Q: What is the target, and where does the binder sit?

A: It is a bacterial protein containing a cyclic nucleotide-binding domain. The site spans a helix near the end of the chain, a neighboring strand and nearby loops. All structures here are computer models, and the binding outcomes are predicted from them, not measured.

Q: The target sequence is: MVNKDVLKKLNFFSEFSDSELGKLAPLFSQRIYKAEQTMIPERAENTEMMVLVEGKVAVEVATSLSESADRLVLTMELSPGRIIEWSNAFDLAQSGGTASARAVSDVTVLVAEGQKVCQLCTKEPQLGIKMLQLILQVLTSRLKDTRMQLVSMAAQCQ

The starting design, an 87-residue minibinder, is: RIKIRFLPSPNGYYLEVKFENVTVPLYVDEDEDDSREELILRAAYEALNNPRATPEEKEEVIRLFSLVYDDEEEFLRALEEFIERRR

Here is the predicted structure of the unmutated complex.
Amino acid sequence: MVNKDVLKKLNFFSEFSDSELGKLAPLFSQRIYKAEQTMIPERAENTEMMVLVEGKVAVEVATSLSESADRLVLTMELSPGRIIEWSNAFDLAQSGGTASARAVSDVTVLVAEGQKVCQLCTKEPQLGIKMLQLILQVLTSRLKDTRMQLVSMAAQCQ
Amino acid sequence: RIKIRFLPSPNGYYLEVKFENVTVPLYVDEDEDDSREELILRAAYEALNNPRATPEEKEEVIRLFSLVYDDEEEFLRALEEFIERRR
């Protein structure tokens, strides 16, 4: 069980009040992955929210059409408090693009059931707005990372 | 004729801008204060101020990095804000 003082130290949770952290903390638990372990398989059901506590995580997609295992790292999450995954519970558009997540080092994350977090956000709208704003910031950051990779490929970096 | 390479790495991010006759590598450690966007903006700033880059190469830098943003005005605004923060 995770207490709110642990959450308070992580950047993702820094915008929440002590009261809001008290409601969020019971939903989270700690999980450990070993280096090179797949944390989120590509195309997997995204039922959990994951926030980085320690370690390095590569968010990747496959780039080969069929036979090679070429993978493109879209983003590297290196900083404690960065969100790794927020779950399909928050995906109102149901757009469905799926990246995988791989532990590059030994990794410790906080995980919560996405539906439970989403239900809390619905019951507590001010908390919910903060959560959605934080998720939006992560999504925007990842979009820029992806665009930079696209520009790199278009500019023929090889 | 600009080549750009962007490589997230275990210790940070590597962004390189190569002009026809000169290579300007940019390395950004996983410095606690830097964001990925700041790496992108710093790379653009360094490339645009490189004295060995031709005017055509600098124009291409603007075009390519603007694709990371919604449009050129948004990119230039972000770049201007980046410059002001680094004073």

How do they meet?

A: The binder's first two strands and first two helices face target residues V73 to E77 and S141 to A155. From here on, residues belong to the binder unless marked as the target's.

Q: The first candidate is F6Y. Is that a predicted gain, loss or neutral change in binding?

A: A large gain. In the first strand, Y6 keeps phenylalanine's contacts with target M148 and Q149 and its backbone hydrogen bond to target S152. It adds a hydrogen bond to target D145, while N11 loses one to target K56. The hydroxyl probably suits the polar edge of this patch. F6Y becomes the running best.

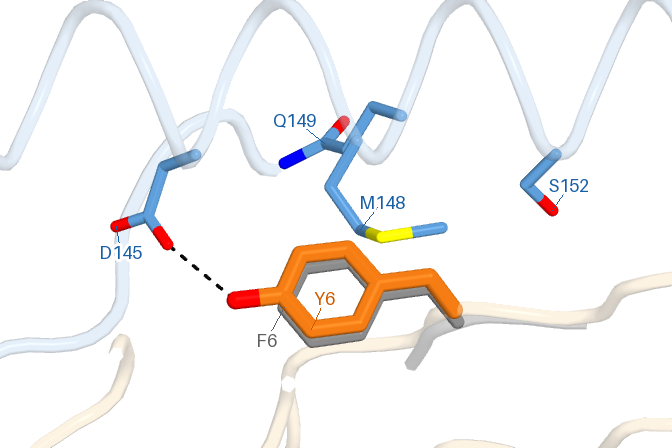
F6Y near target D145, M148, Q149 and S152, with the old side chain gray, the new one orange and target residues blue. Dashes in these pictures mark polar contacts in a single prediction; a bond that most other predictions lack is treated as absent in the text.

Q: Do I2P and K3E compromise predicted binding relative to the running best?

A: Yes, severely, and both are dropped. These residues at the start of the chain only graze target A155, yet the candidate cannot be placed reliably. Proline might disturb the first strand, but such faint contacts do not explain the result.

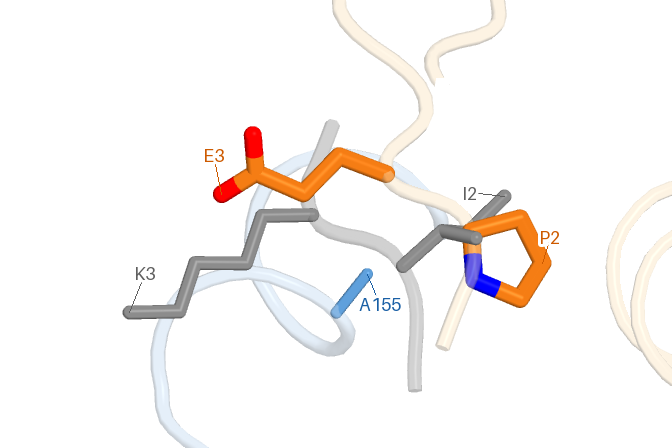
I2P and K3E near target A155.

Q: Is modeled binding preserved, improved or reduced following F65Y?

A: Greatly reduced, so F65 stays. Its ring, on the second helix, rests against target M148, and with tyrosine no dependable complex emerges. The added hydroxyl may be buried without a partner.

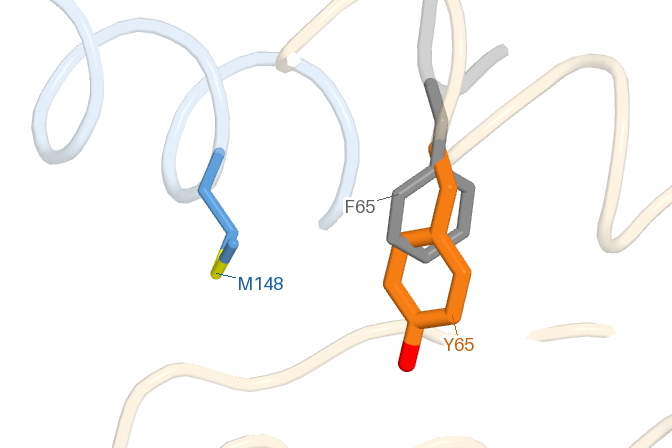
F65Y beside target M148.

Q: Where does a candidate with Y13I, E37D and I40W stand in predicted binding?

A: Far behind the running best. In the second strand, I13 loses tyrosine's contact and backbone-directed hydrogen bond with target M76. On the first helix, D37 keeps the salt bridge to target K144, and W40 reaches target V151 as well as M148. F65 and Y69 lose their contacts, perhaps displaced by tryptophan. Blame cannot be divided, and none is kept.

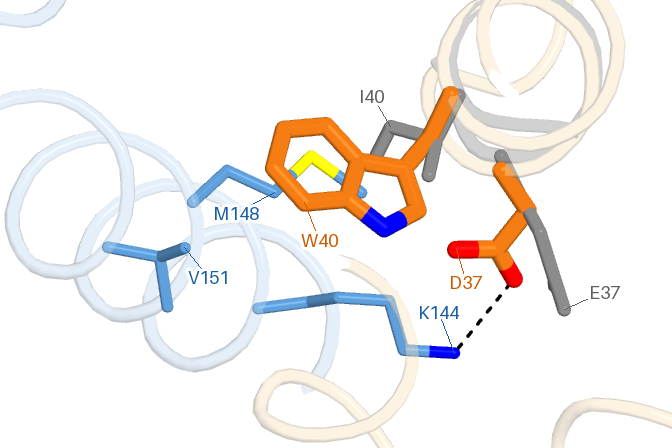
E37D and I40W near target K144, M148 and V151, with the old binder laid onto the new pose.

Q: Are I4D and Y13N positive, negative or null for expected affinity?

A: Strongly negative, most likely, and the modeled placement is uncertain. I4, in the first strand, lies against target S152 and A155, where a charge may be unwelcome. Asparagine probably lacks Y13's reach toward target M76. Both are discarded.

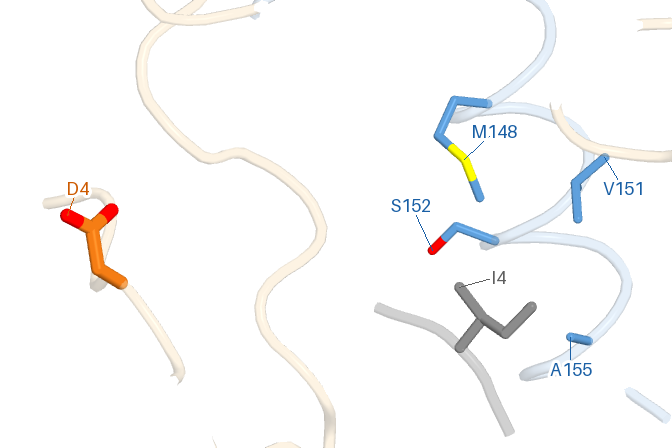
I4D near target M148, V151, S152 and A155, with the variant laid onto the earlier design's pose.

Q: Do Y6H and P10M compromise recognition of the target in the model?

A: Yes, badly, leaving no trustworthy arrangement. Histidine offers a smaller, more polar ring to target M148 and Q149. P10 touches target M76 and V104 and makes a backbone hydrogen bond to target K56, so methionine may loosen a well-placed loop. Neither is kept.

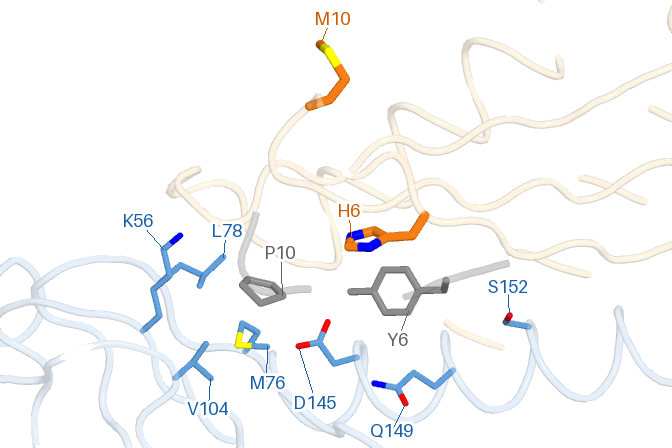
Y6H and P10M near target K56, M76, V104, D145 and Q149, with the variant laid onto the earlier design's pose.

Q: How would you label L67V for predicted binding: gain, loss or neutral?

A: Neutral. Both side chains meet target V151 from the second helix, so a smaller hydrophobic group seems enough to hold that contact. The running best keeps L67.

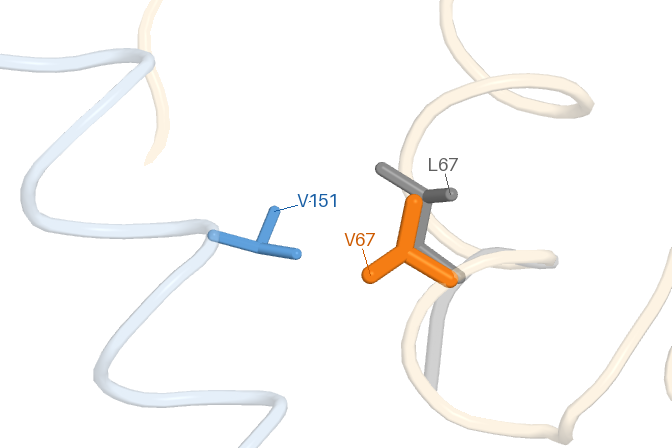
L67V beside target V151.

Q: Is P8G expected to compromise binding?

A: Yes, heavily. P8 sits against target V73 from the first strand, whereas glycine makes no lasting contact. P10 also slips off target M76 and V104, and Y13 loses its hydrogen bond. Proline probably supplies both surface and stiffness, and it stays.

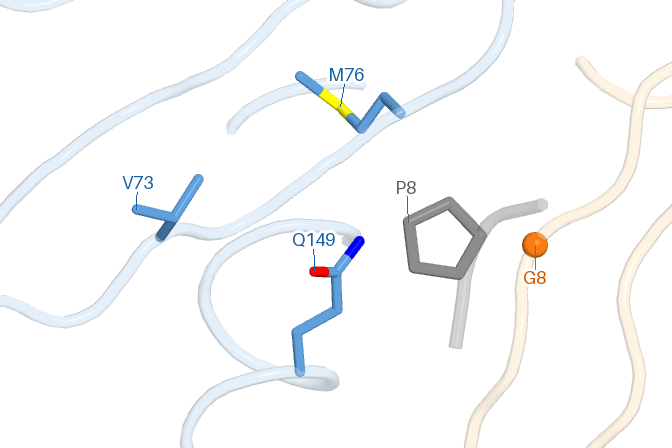
P8G near target V73, M76 and Q149.

Q: Following I40Y and Y69F, is predicted binding preserved, improved or reduced?

A: Improved. I40 touches only target M148, while Y40 also lies along target K144 and D145 and hydrogen-bonds to D145, a bond Y6 gives up. F69, on the second helix, still meets target K144 but loses a backbone hydrogen bond to target R147. Elsewhere, L15 reaches target M148 and E30 forms a salt bridge with target K56. Tyrosine plausibly suits this mixed polar and greasy surface, though neither edit is tested alone. Both enter the running best.

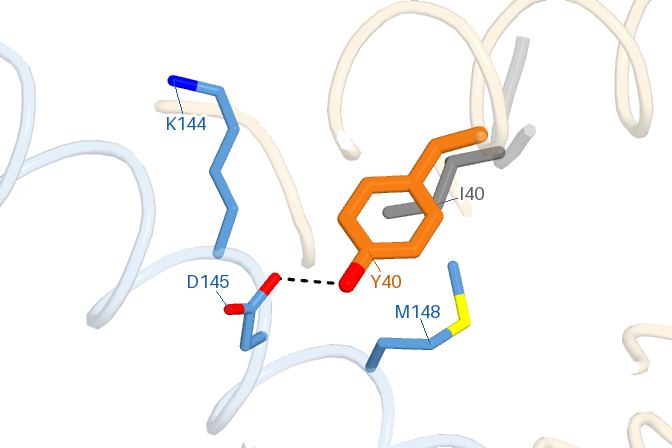
I40Y near target K144, D145 and M148.

Q: Where do N11E, D33P and L67F leave modeled binding relative to the running best?

A: Ahead of it. Loop residues 11 and 33 go from brushing target K56 and R82, respectively, to no consistent contact. F67 extends beyond target V151 to R147 and L150, with a backbone hydrogen bond to R147. Y6 also gains a hydrogen bond to target T75. The ring's wider coverage is a plausible cause, but the loop edits could contribute. All three carry forward.

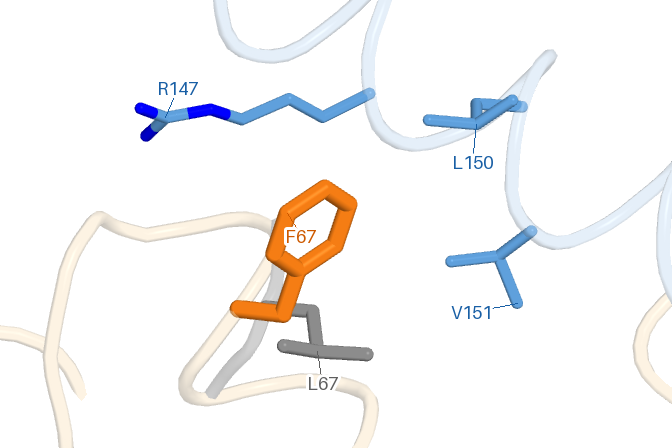
L67F near target R147, L150 and V151.

Q: How do S9E, P10I and F67Q rate for predicted affinity?

A: Strongly negative, most likely, with no convincing complex. S9, in the first strand, only skims target M76 and L78. The other edits remove the loop proline and put a polar amide where a ring covers target L150 and V151. Any could matter, and all are dropped.

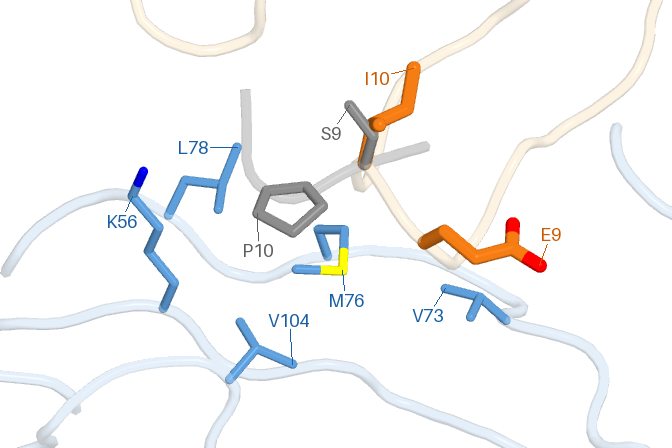
P10I and S9E near target K56, V73, M76, L78 and V104, with the variant laid onto the earlier design's pose.

Q: Do P8L and R36L compromise predicted recognition?

A: Yes, greatly. L8 retains proline's contacts with target V73, T75 and M76. R36, on the first helix, hydrogen-bonds to target T75 and the M76 backbone and forms salt bridges with target E77 and D145, whereas L36 merely touches M76. Losing that network is a likely cause, though P10 also loses its hydrogen bond to target K56. Neither edit is kept.

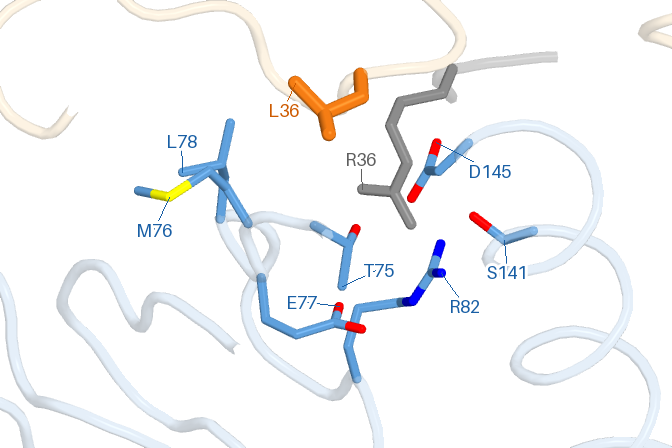
R36L near target T75, M76, E77, R82, S141 and D145.

Q: Is Y13A a gain, a loss or neutral for computed binding?

A: A large loss. Tyrosine hydrogen-bonds to the backbone of target M76 and lies against M76 and L78, while alanine falls short. P8 also leaves target T75 and M76, suggesting that Y13 helps seat its neighbors. Y13 stays.

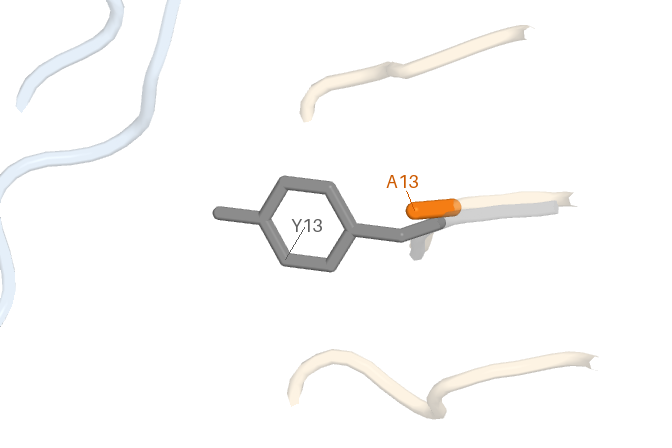
Y13A, with the old binder laid onto the new pose and no target residue close enough to be drawn.

Q: Do R36N and D70L compromise expected binding?

A: Yes, plainly. N36 hydrogen-bonds to target T75, D145 and the M76 backbone but cannot form salt bridges. In the loop after the second helix, L70 trades a salt bridge with target R147 for nonpolar contact with R147 and L143. Either loss of charge could be responsible, and both edits are dropped.

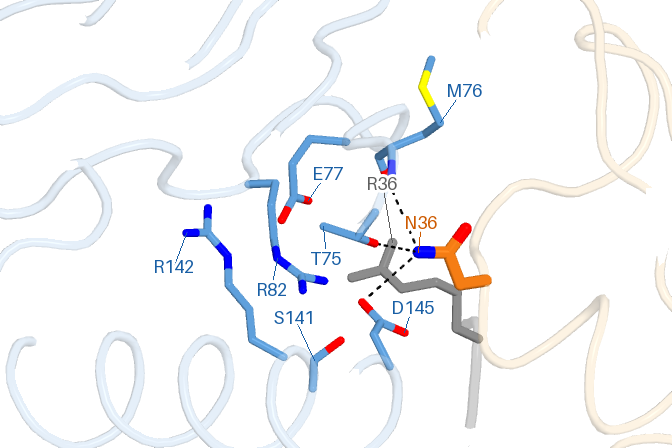
R36N near target T75, M76, E77, R82, R142 and D145.

Q: Is modeled binding preserved, improved or reduced with R36Y?

A: Sharply reduced, so R36 stays. Tyrosine keeps the hydrogen bonds to target T75 and the M76 backbone but loses the salt bridges to target E77 and D145. As with leucine and asparagine, this suggests that positive charge matters here, despite nearby target R82 and R142.

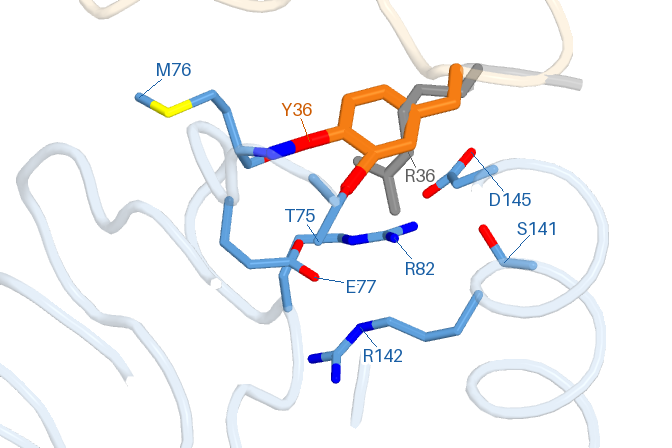
R36Y near target T75, M76, E77, R82, R142 and D145.

Q: Where does a candidate with I4A, P10A and V68A stand in the predictions?

A: Far behind the running best, with no reliable fit. I4 meets target V151, P10 meets target M76 and V104, and V68, on the second helix, nestles among target K144, R147 and M148. Alanines probably leave gaps, though their separate effects are unknown. None is kept.

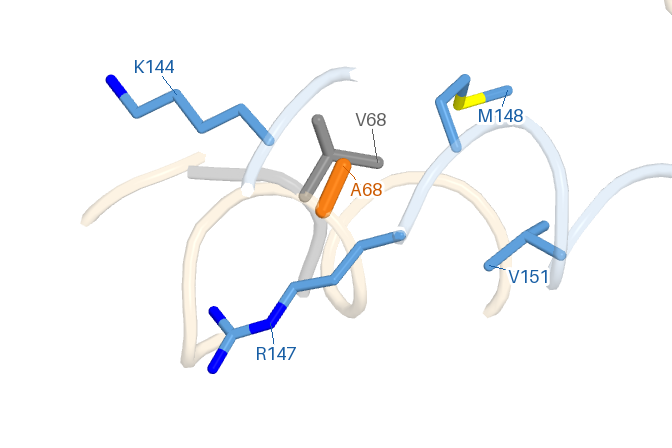
V68A near target K144, R147, M148 and V151.

Q: Are Y6S and F69E positive, negative or null for predicted affinity?

A: Strongly negative, most likely, and the binder's position is uncertain. Serine has a hydroxyl but no ring to cover target M148 and Q149. Glutamate might pair with target K144, but it removes the ring resting along that side chain. Both are dropped.

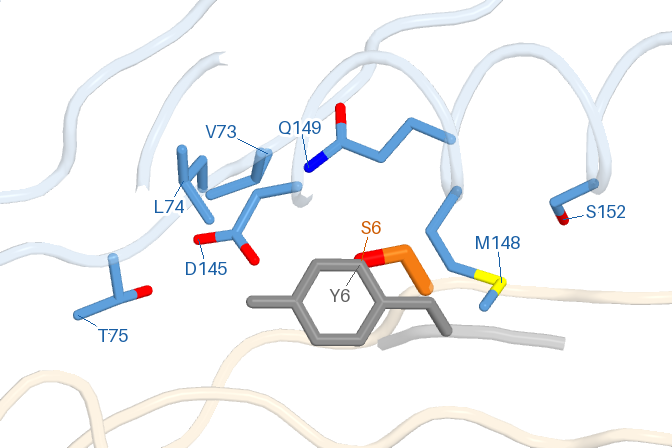
Y6S near target V73, T75, D145, M148, Q149 and S152.

Q: Which design is best overall?

A: The one carrying F6Y, N11E, D33P, I40Y, L67F and Y69F. It is predicted to bind far better than the start, with a confidently modeled interface. Its sequence is: RIKIRYLPSPEGYYLEVKFENVTVPLYVDEDEPDSREELYLRAAYEALNNPRATPEEKEEVIRLFSFVFDDEEEFLRALEEFIERRR

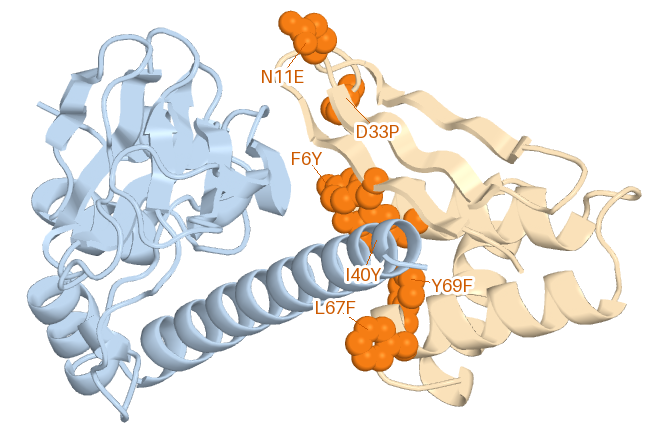
The final complex, with the target pale blue, the binder pale orange and side chains that differ from the start as orange spheres.

Q: What does this target want from a binder?

A: The predictions favor hydrophobic cover over target M148, L150 and V151, supplied by I4, L15, L64, F65, F67 and V68, with tyrosines at 6 and 40 where that patch meets polar residues. Along the target strand they favor proline at 8, a tyrosine at 13 that reaches the backbone of target M76, and arginine at 36 pairing with target E77 and D145.

They disfavor removing that charge, shrinking 8 or 13, and adding a hydroxyl at 65. The cases for Y40, F67, keeping P10 and retaining the D70 salt bridge to target R147 are less certain, because they rest on combined edits.